User: The target is the bacterial flagellar assembly factor FliW: MWHQTCRKEPSTEVERRMKIRTRQFGEIEFDEDKVIHFPKGIIGFEDCRRFLVVHDEDYEPFRWLIAVDRQEIGFPVLNPFLAVEDYAQELPNSLVERLFAADELMDLFCVVTLKGEGGRVTINLKSPIVIDYQQKQGEQMVLPSESLPISHPIS

The starting design is an 87-residue minibinder: MSENEDLSEDEIFKRTAKILHERTLQILAKFVKEGKPEKSIIFVKGKTRKEIEKILEEVFELMEERGDPVSPEKRKKFVERLFSLRR

Backbone model:
């Protein structure tokens, strides 16, 4: 999806097309190799271990994280640097170095809530999600700072 | 108000997305003015070259509208430097 220059190399595995019906985007079709594995799941969805990152230009800069095995489960995520420009100060230095390395195929996301506190759109800065597209692995981490909000307003 | 006055979730997303897009353009404009394309990496991560070039065109247009036009040479230099970092 985001990866137009990547082409399938010769292999013994047949590339398989999968199809899911999402609440946000209706039916979408994708290659199985786009599935991101979350060994520990996501907070509140610990038994959902396979996710798809979905992009729709009309909703840029949001992405959606869709549980492949429970297709009604999907939530918007956002690059937290768009909400807090100096967010790097809250991250381990090694993660920051990887995020700013242009040759690393990874993203950092935070979960967004549309009608959070005060009826505002909020972002959970406390528990970012790291996705490594090369390894096809994702992990949600809980940052140590006690001052990081779970419901930071972004609009 | 079935159709009016109250915003649907979709309308809230699209309004918020527009606000964040404009914020992204302002942030990138700052980096263009500073001549520091490396700072742009995290804001364009995961995008294709075509998508990034489109965003940067919007940035340059925004700067021109604000009275800070960016010469074709500076535009090219910023773009080429940013993409050299993505190797």
């Amino acid at each position: 999806m985001w990866h137009q220059t990547c082409r399938k190399e010769p292999s013994t595995e047949v590339e398989r097309r999968m199809k899911i019906r999402t609440r946000q985007f209706g039916e979408i079709e994708f290659d199985e190799d786009k599935v991101i594995h979350f060994p520990k799941g996501i907070i509140g969805f610990e038994d959902c271990r396979r996710f798809l990152v979905v992009h729709d230009e009309d909703y840029e800069p949001f992405r959606w994280l869709i549980a492949v095995d429970r297709q009604e489960i999907g939530f918007p995520v956002l690059n937290p640097f768009l909400a807090v420009e100096d967010y790097a100060q809250e991250l381990p230095n090694s993660l920051v170095e990887r995020l700013f390395a242009a040759d690393e195929l990874m993203d950092l996301f935070c979960v967004v809530t549309l009608k959070g506190e005060g009826g505002r759109v909020t972002i959970n800065l406390k528990s970012p999600i790291v996705i490594d597209y090369q390894q096809k692995q994702g992990e949600q981490m809980v940052l140590p700072s006690e001052s990081l909000p779970i419901s930071h307003p972004i609009s | 108000m079935s159709e009016n006055e109250d915003l649907s979730e979709d309308e809230i997303f699209k309004r918020t997305a527009k606000i964040l897009h404009e914020r992204t353009l302002q942030i990138l404009a700052k980096f263009v003015k500073e001549g520091k394309p490396e700072k742009s990496i995290i804001f364009v991560k995961g995008k294709t070259r075509k998508e990034i070039e489109k965003i940067l065109e919007e940035v340059f247009e925004l700067m021109e509208e604000r009275g800070d036009p960016v010469s074709p040479e500076k535009r090219k230099k910023f773009v080429e430097r940013l993409f050299s970092l993505r190797r």

Where do they meet?

Reply: The binder's second helix sets Phe13 and Leu20 against a largely hydrophobic surface that includes FliW's Tyr59, Phe62, Trp64 and Leu78. Its third helix meets FliW's Phe81, Leu82 and Phe100. These structures and all the binding effects, however plausible, are computed rather than measured.

User: What happens with Glu9 to Asp, Phe43 to Tyr and Arg86 to Met?

Reply: Glu9, in the second helix, touches FliW's Leu114; Phe43, in the third, its Phe81 and Leu82; and Arg86, in the fifth, its Ala102. The variant is expected to be a stronger binder and becomes the best design so far. Those contacts persist, and Tyr43 adds a hydrogen bond to the target's Phe81 backbone. That may explain the gain, though no mutation is isolated.

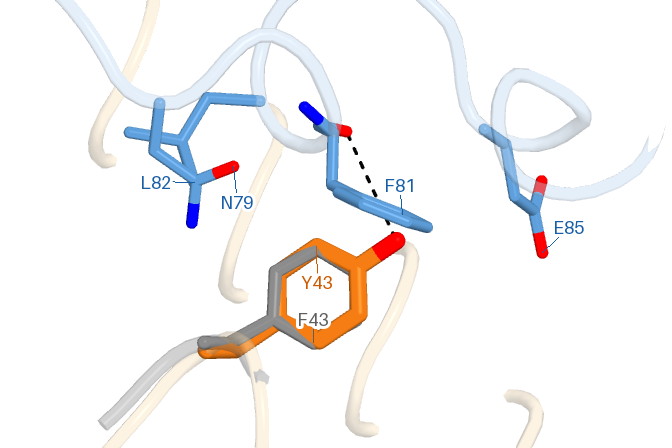
Phe43 to Tyr, old side chain gray and new orange, with FliW's Phe81 and Leu82 in blue. In every panel, a dashed line is a polar contact in that particular model; a bond that most other predictions lack is treated as absent in the text.

User: Building on that, what about Glu5 to Arg, Leu20 to Met and Lys39 to Ile?

Reply: Leu20 lies against FliW's Pro61, Leu78, Leu82 and Ile154, while Glu5 grazes its Lys115 and Lys39 its Phe100. A weaker binder is expected, so these are dropped. Met20 keeps the same partners, Arg5 has no stable contact and Ile39 stays marginal. The contacts offer no clear explanation.

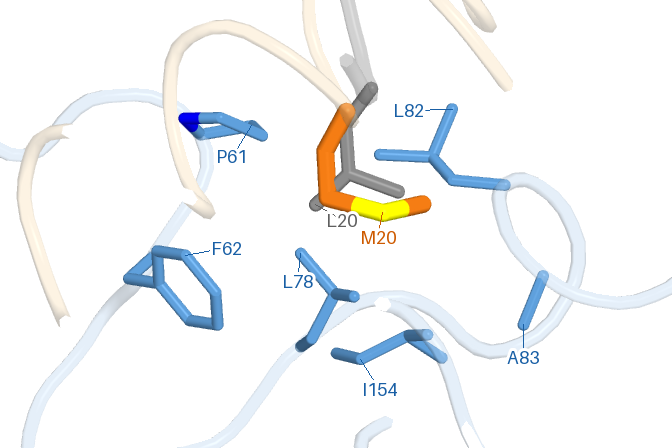
Leu20 to Met, with FliW's Pro61, Leu78, Leu82 and Ile154.

User: And Leu20 to Thr with Lys30 to Arg?

Reply: Leu20 occupies that hydrophobic patch, and Lys30, farther along the helix, forms a salt bridge with FliW's Glu85. This pair is expected to give a weaker binder and is not kept. Arg30 preserves the bridge, but Thr20 loses the target's Leu78 and Ile154, suggesting poorer coverage of the patch in this variant.

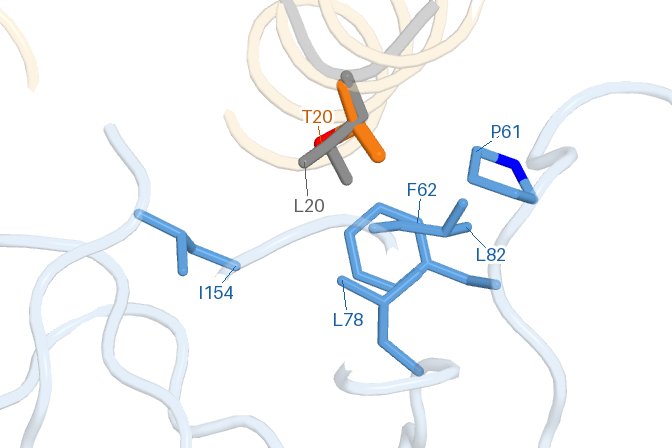
Leu20 to Thr, with FliW's Pro61, Leu78, Leu82 and Ile154.

User: How about Lys30 to Ser, Tyr43 to Lys and Leu85 to Ile?

Reply: Lys30 pairs with FliW's Glu85, Tyr43 rests on its Phe81 and Leu82, and the binder's Leu85, in the fifth helix, skims FliW's Ala102. The prediction is a far weaker binder, and the mutations are discarded. The salt bridge disappears, and Lys43 keeps the backbone hydrogen bond but loses the packing; Ile85 remains peripheral. Removing an aromatic ring from a hydrophobic surface is a plausible cause.

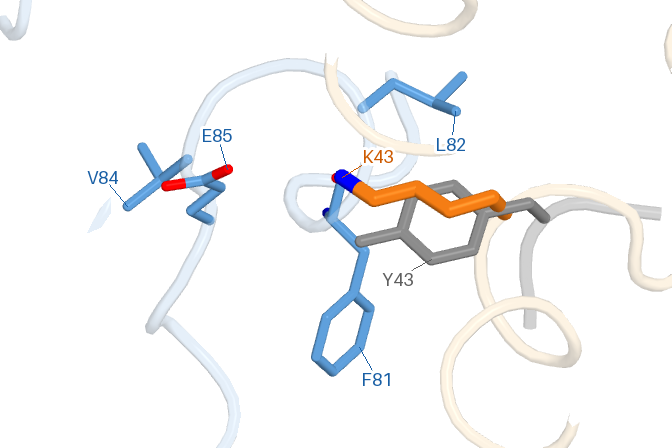
Tyr43 to Lys, with FliW's Phe81, Leu82 and Glu85.

User: What do Leu7 to Ile, Asp10 to Tyr and Lys30 to Gln do?

Reply: Leu7, in a loop, makes a backbone hydrogen bond to FliW's Lys115, Asp10 hydrogen-bonds to its Tyr59, and Lys30 pairs with its Glu85. Expected binding is about the same, so none is adopted. All those polar links vanish, though Tyr10 still leans on the target's Tyr59. They may be dispensable, or offset by new contacts such as Lys14's hydrogen bond to FliW's Asp58 backbone.

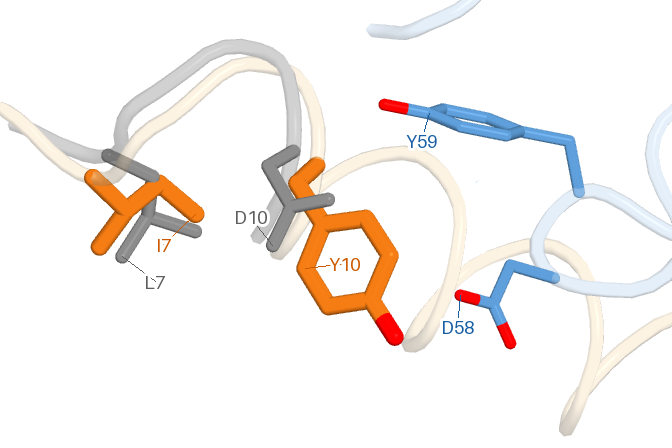
Asp10 to Tyr and Leu7 to Ile, with FliW's Asp58 and Tyr59.

User: What about Asn4 to Asp and Glu5 to Gln, in the first helix?

Reply: Asn4 hydrogen-bonds to FliW's Gly119 backbone, and Glu5 brushes its Lys115. A comparable binder is expected, and the best design so far stands. Asp4 loses the bond and Gln5 stays marginal, so this helix probably contributes little.

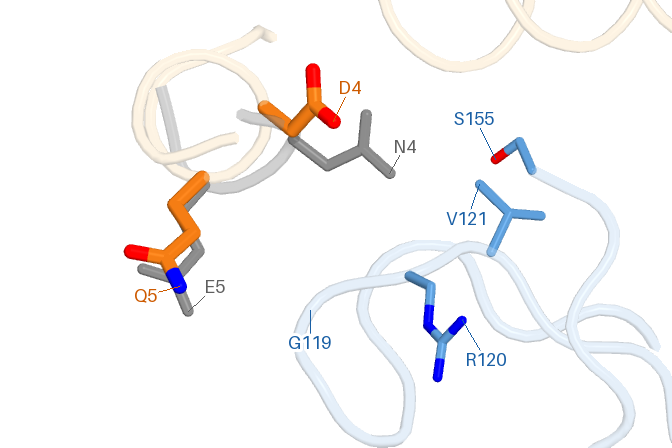
Asn4 to Asp and Glu5 to Gln, with FliW's Gly119, Arg120 and Val121.

User: And a trial of Asn4 to Thr, Glu5 to Asp and Phe13 to Met?

Reply: Asn4 and Glu5 have the contacts just described, while Phe13 nestles among FliW's Tyr59, Phe62, Trp64, Pro76 and Leu114. Predicted binding holds level, and nothing carries forward. Thr4 loses the hydrogen bond, and Met13 keeps the pocket contacts except Pro76. Flexible, hydrophobic methionine apparently can stand in for the ring.

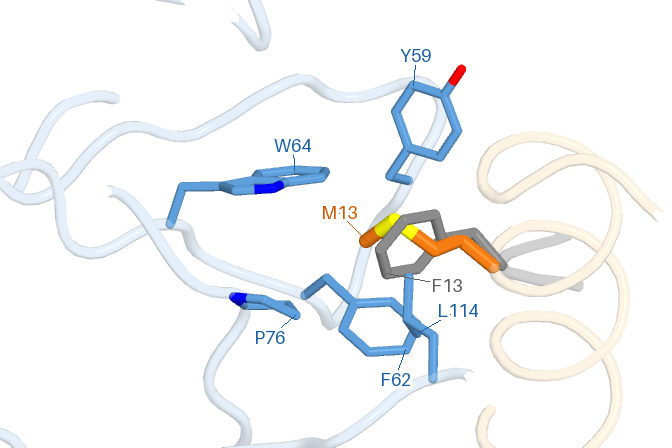
Phe13 to Met, with FliW's Tyr59, Phe62, Trp64, Pro76 and Leu114.

User: What of Asn4 to Gln with Lys14 to Glu?

Reply: Asn4 bonds to FliW's Gly119, and Lys14, in the second helix, only just reaches its Asp58 and Tyr59. The variant is expected to be neither stronger nor weaker as a binder and is set aside. Neither new residue holds a contact, suggesting that the old ones add little.

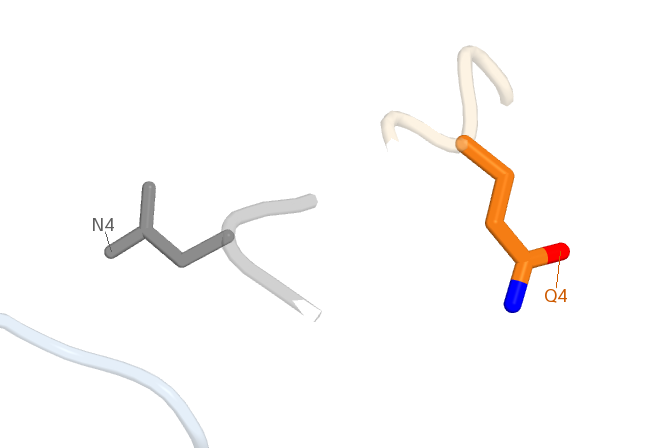
Asn4 to Gln, with the old binder laid onto the new pose and no FliW residue close enough to draw.

User: How do Leu20 to Ile and Leu85 to Ile fare?

Reply: Leu20 covers FliW's Pro61, Leu78, Leu82 and Ile154, and the binder's Leu85 grazes FliW's Ala102. An equivalent binder is expected, so both leucines stay. Ile20 keeps those partners and adds the target's Phe62, while Ile85 remains marginal. An extra contact need not improve the prediction.

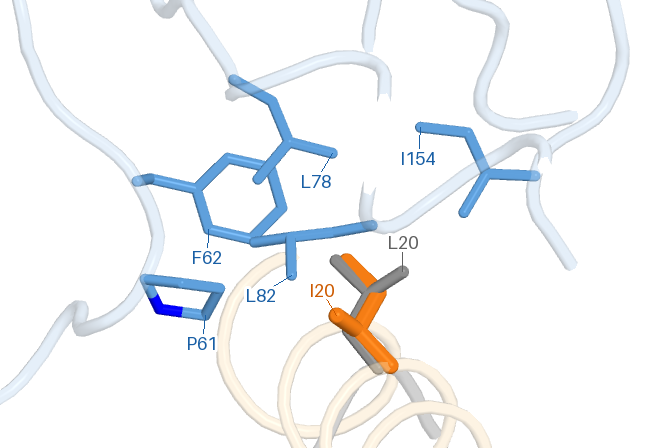
Leu20 to Ile, with FliW's Pro61, Phe62, Leu78 and Leu82.

User: And Lys14 to Phe with Lys30 to Arg?

Reply: Lys14 skims FliW's Asp58 and Tyr59, and Lys30 pairs with its Glu85. Expected binding is essentially unchanged, and neither is retained. Phe14 settles against the target's Tyr59 and Arg30 maintains the salt bridge. This hints that Thr20 was the liability when it accompanied Arg30 earlier.

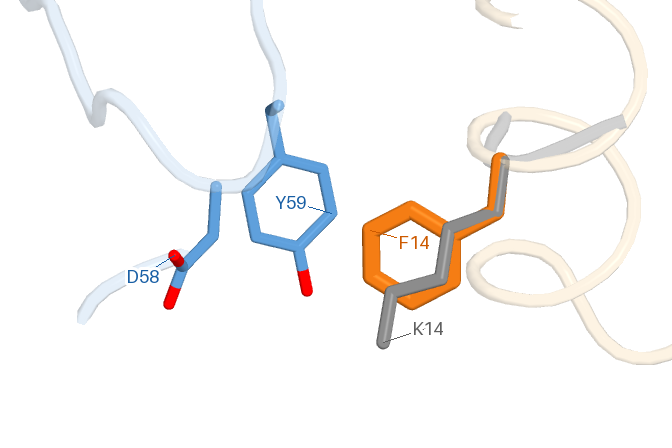
Lys14 to Phe, with FliW's Asp58 and Tyr59.

User: What about Met1 to Asn and Thr24 to Leu?

Reply: Met1, at the chain's tip, has no lasting contact, and Thr24, in the second helix, lightly touches FliW's Leu82. This is expected to be a stronger binder, and both mutations join the best design so far. Asn1 stays free, while Leu24 packs against the target's Leu82. The binder's Arg23 also shifts its hydrogen bond from FliW's Ala83 backbone to that of Leu82. Better hydrophobic coverage is the likely reason, although Leu24 is not tested alone.

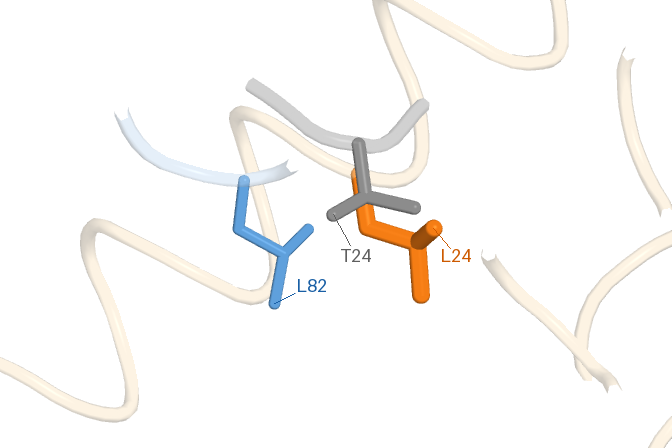
Thr24 to Leu, with FliW's Leu82.

User: From there, what do Phe13 to Met and Leu20 to Thr do?

Reply: Phe13 fills its aromatic pocket, and Leu20 now touches FliW's Pro61, Phe62 and Leu78. The predictions show a similar binder, so the pair is not kept. Both new residues retain their partners, and Thr20 adds the target's Leu82. Unlike before, threonine reaches FliW's Leu78; perhaps the binder's Leu24, one turn away, helps hold the helix in place.

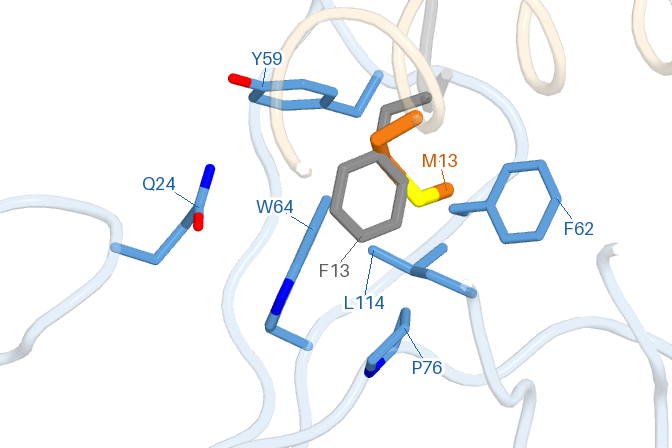
Phe13 to Met, with FliW's Tyr59, Phe62, Trp64 and Pro76.

User: And Lys14 to Trp with Leu20 to Val?

Reply: Lys14 now rests on FliW's Tyr59, and Leu20 on its Pro61, Phe62 and Leu78. A much weaker binder is expected, and both mutations are dropped. Trp14 meets the target's Asp58 instead of Tyr59, while Val20 trades the target's Phe62 for Leu82. Poorer packing on these aromatic residues may be responsible, but neither mutation can be singled out.

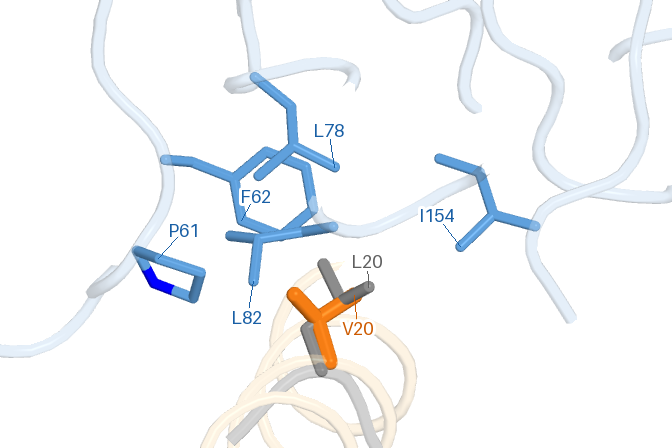
Leu20 to Val, with FliW's Pro61, Phe62, Leu78 and Leu82.

User: What happens with Phe13 to Leu, Tyr43 to Phe and Lys45 to Glu?

Reply: Phe13 sits in its pocket, and Tyr43 bonds to FliW's Phe81 backbone. Lys45, in a loop, hydrogen-bonds to the backbone of FliW's Arg98, Leu99, Ala101 and Glu104. The result is expected to be a weaker binder and is discarded. Leu13 loses the target's Pro76, Phe43 loses its hydrogen bond, and Glu45 makes only glancing contact. Glutamate cannot donate hydrogen bonds to backbone carbonyls as lysine can, which probably matters, though all three mutations may contribute.

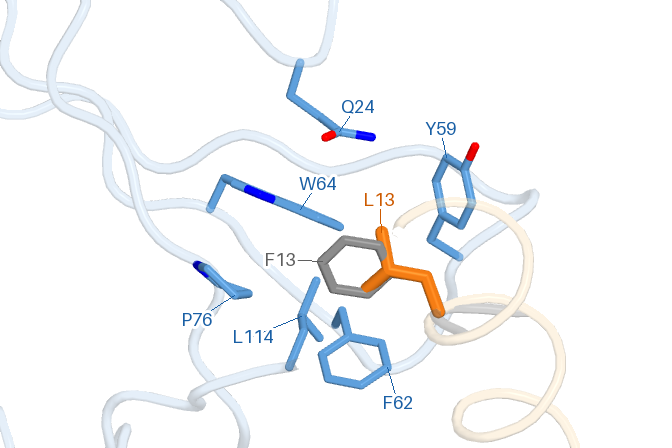
Phe13 to Leu, with FliW's Tyr59, Phe62, Trp64 and Pro76.

User: How about Ile19 to Glu and Ala29 to Gly?

Reply: Both lie in the second helix, where Ile19 grazes FliW's Ser155 and Ala29 has no stable target contact. Predicted binding hardly moves, so neither is adopted. Glu19 only brushes the target's Ile154 and Ser155, and Gly29 stays clear, consistent with peripheral positions.

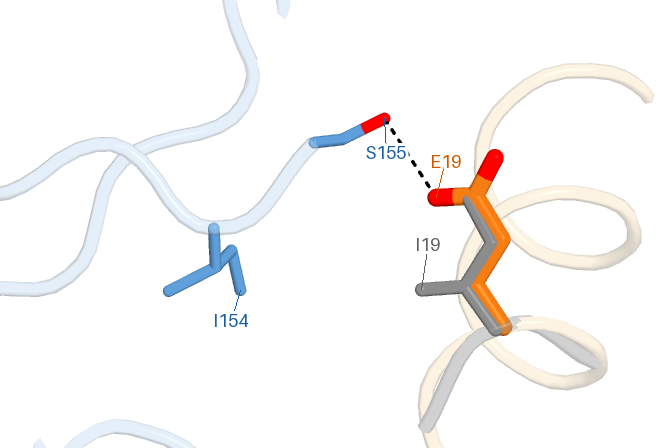
Ile19 to Glu, with FliW's Ile154 and Ser155.

User: And Leu85 to Arg with Arg87 to Glu?

Reply: The binder's Leu85 skims FliW's Ala102, and its terminal Arg87 holds no target contact. An equally strong binder is expected, and the best design so far stands. The new residues are just as detached, which probably explains why the charge changes are tolerated.

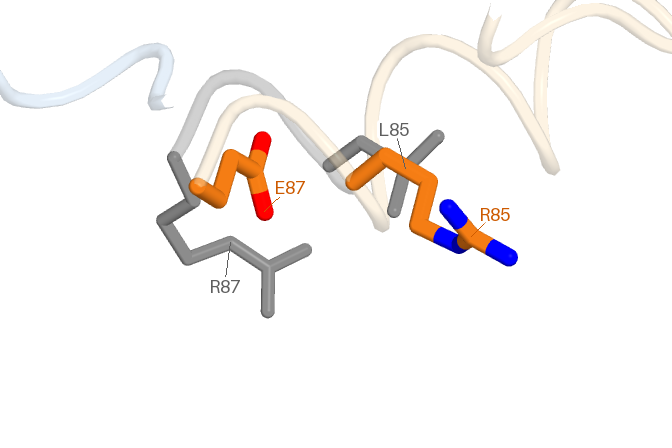
Leu85 to Arg and Arg87 to Glu, with no FliW residue close enough to draw.

User: Which design is best overall, and what does FliW want from a binder?

Reply: The best carries Met1 to Asn, Glu9 to Asp, Thr24 to Leu, Phe43 to Tyr and Arg86 to Met, and is expected to be a stronger binder than the start: NSENEDLSDDEIFKRTAKILHERLLQILAKFVKEGKPEKSIIYVKGKTRKEIEKILEEVFELMEERGDPVSPEKRKKFVERLFSLMR

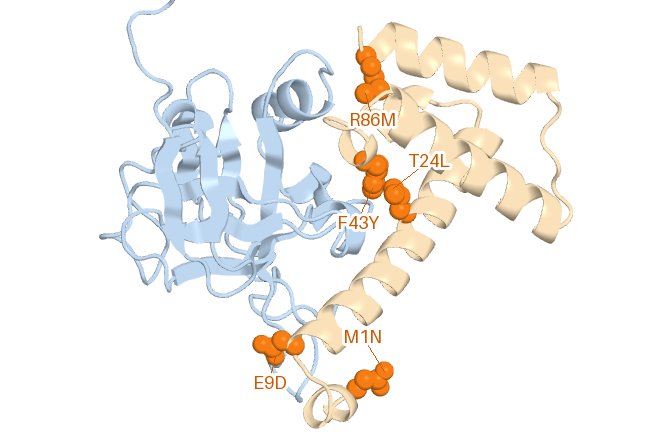
The final complex, with FliW pale blue, the binder pale orange and side chains that differ from the start as orange spheres.

The predictions favor a hydrophobic face on the binder's second helix: phenylalanine or methionine at 13 for FliW's aromatic pocket, leucine or isoleucine at 20 for its Pro61 and Leu78, and leucine at 24 for its Leu82. They also favor Tyr43, which combines ring packing with a hydrogen bond to the target's backbone, and Lys45, a donor to the backbone around FliW's Leu99. The binder's Ile41 and Ile42 cover FliW's Phe100 but remain untested.

The binder's ends and its Lys30 salt bridge appear more forgiving. The choices to avoid, all inferred from combined mutations, are lysine at 43, glutamate at 45, and tryptophan at 14 together with valine at 20. Methionine at 20 is also suspect, and threonine there seems to depend on its surroundings.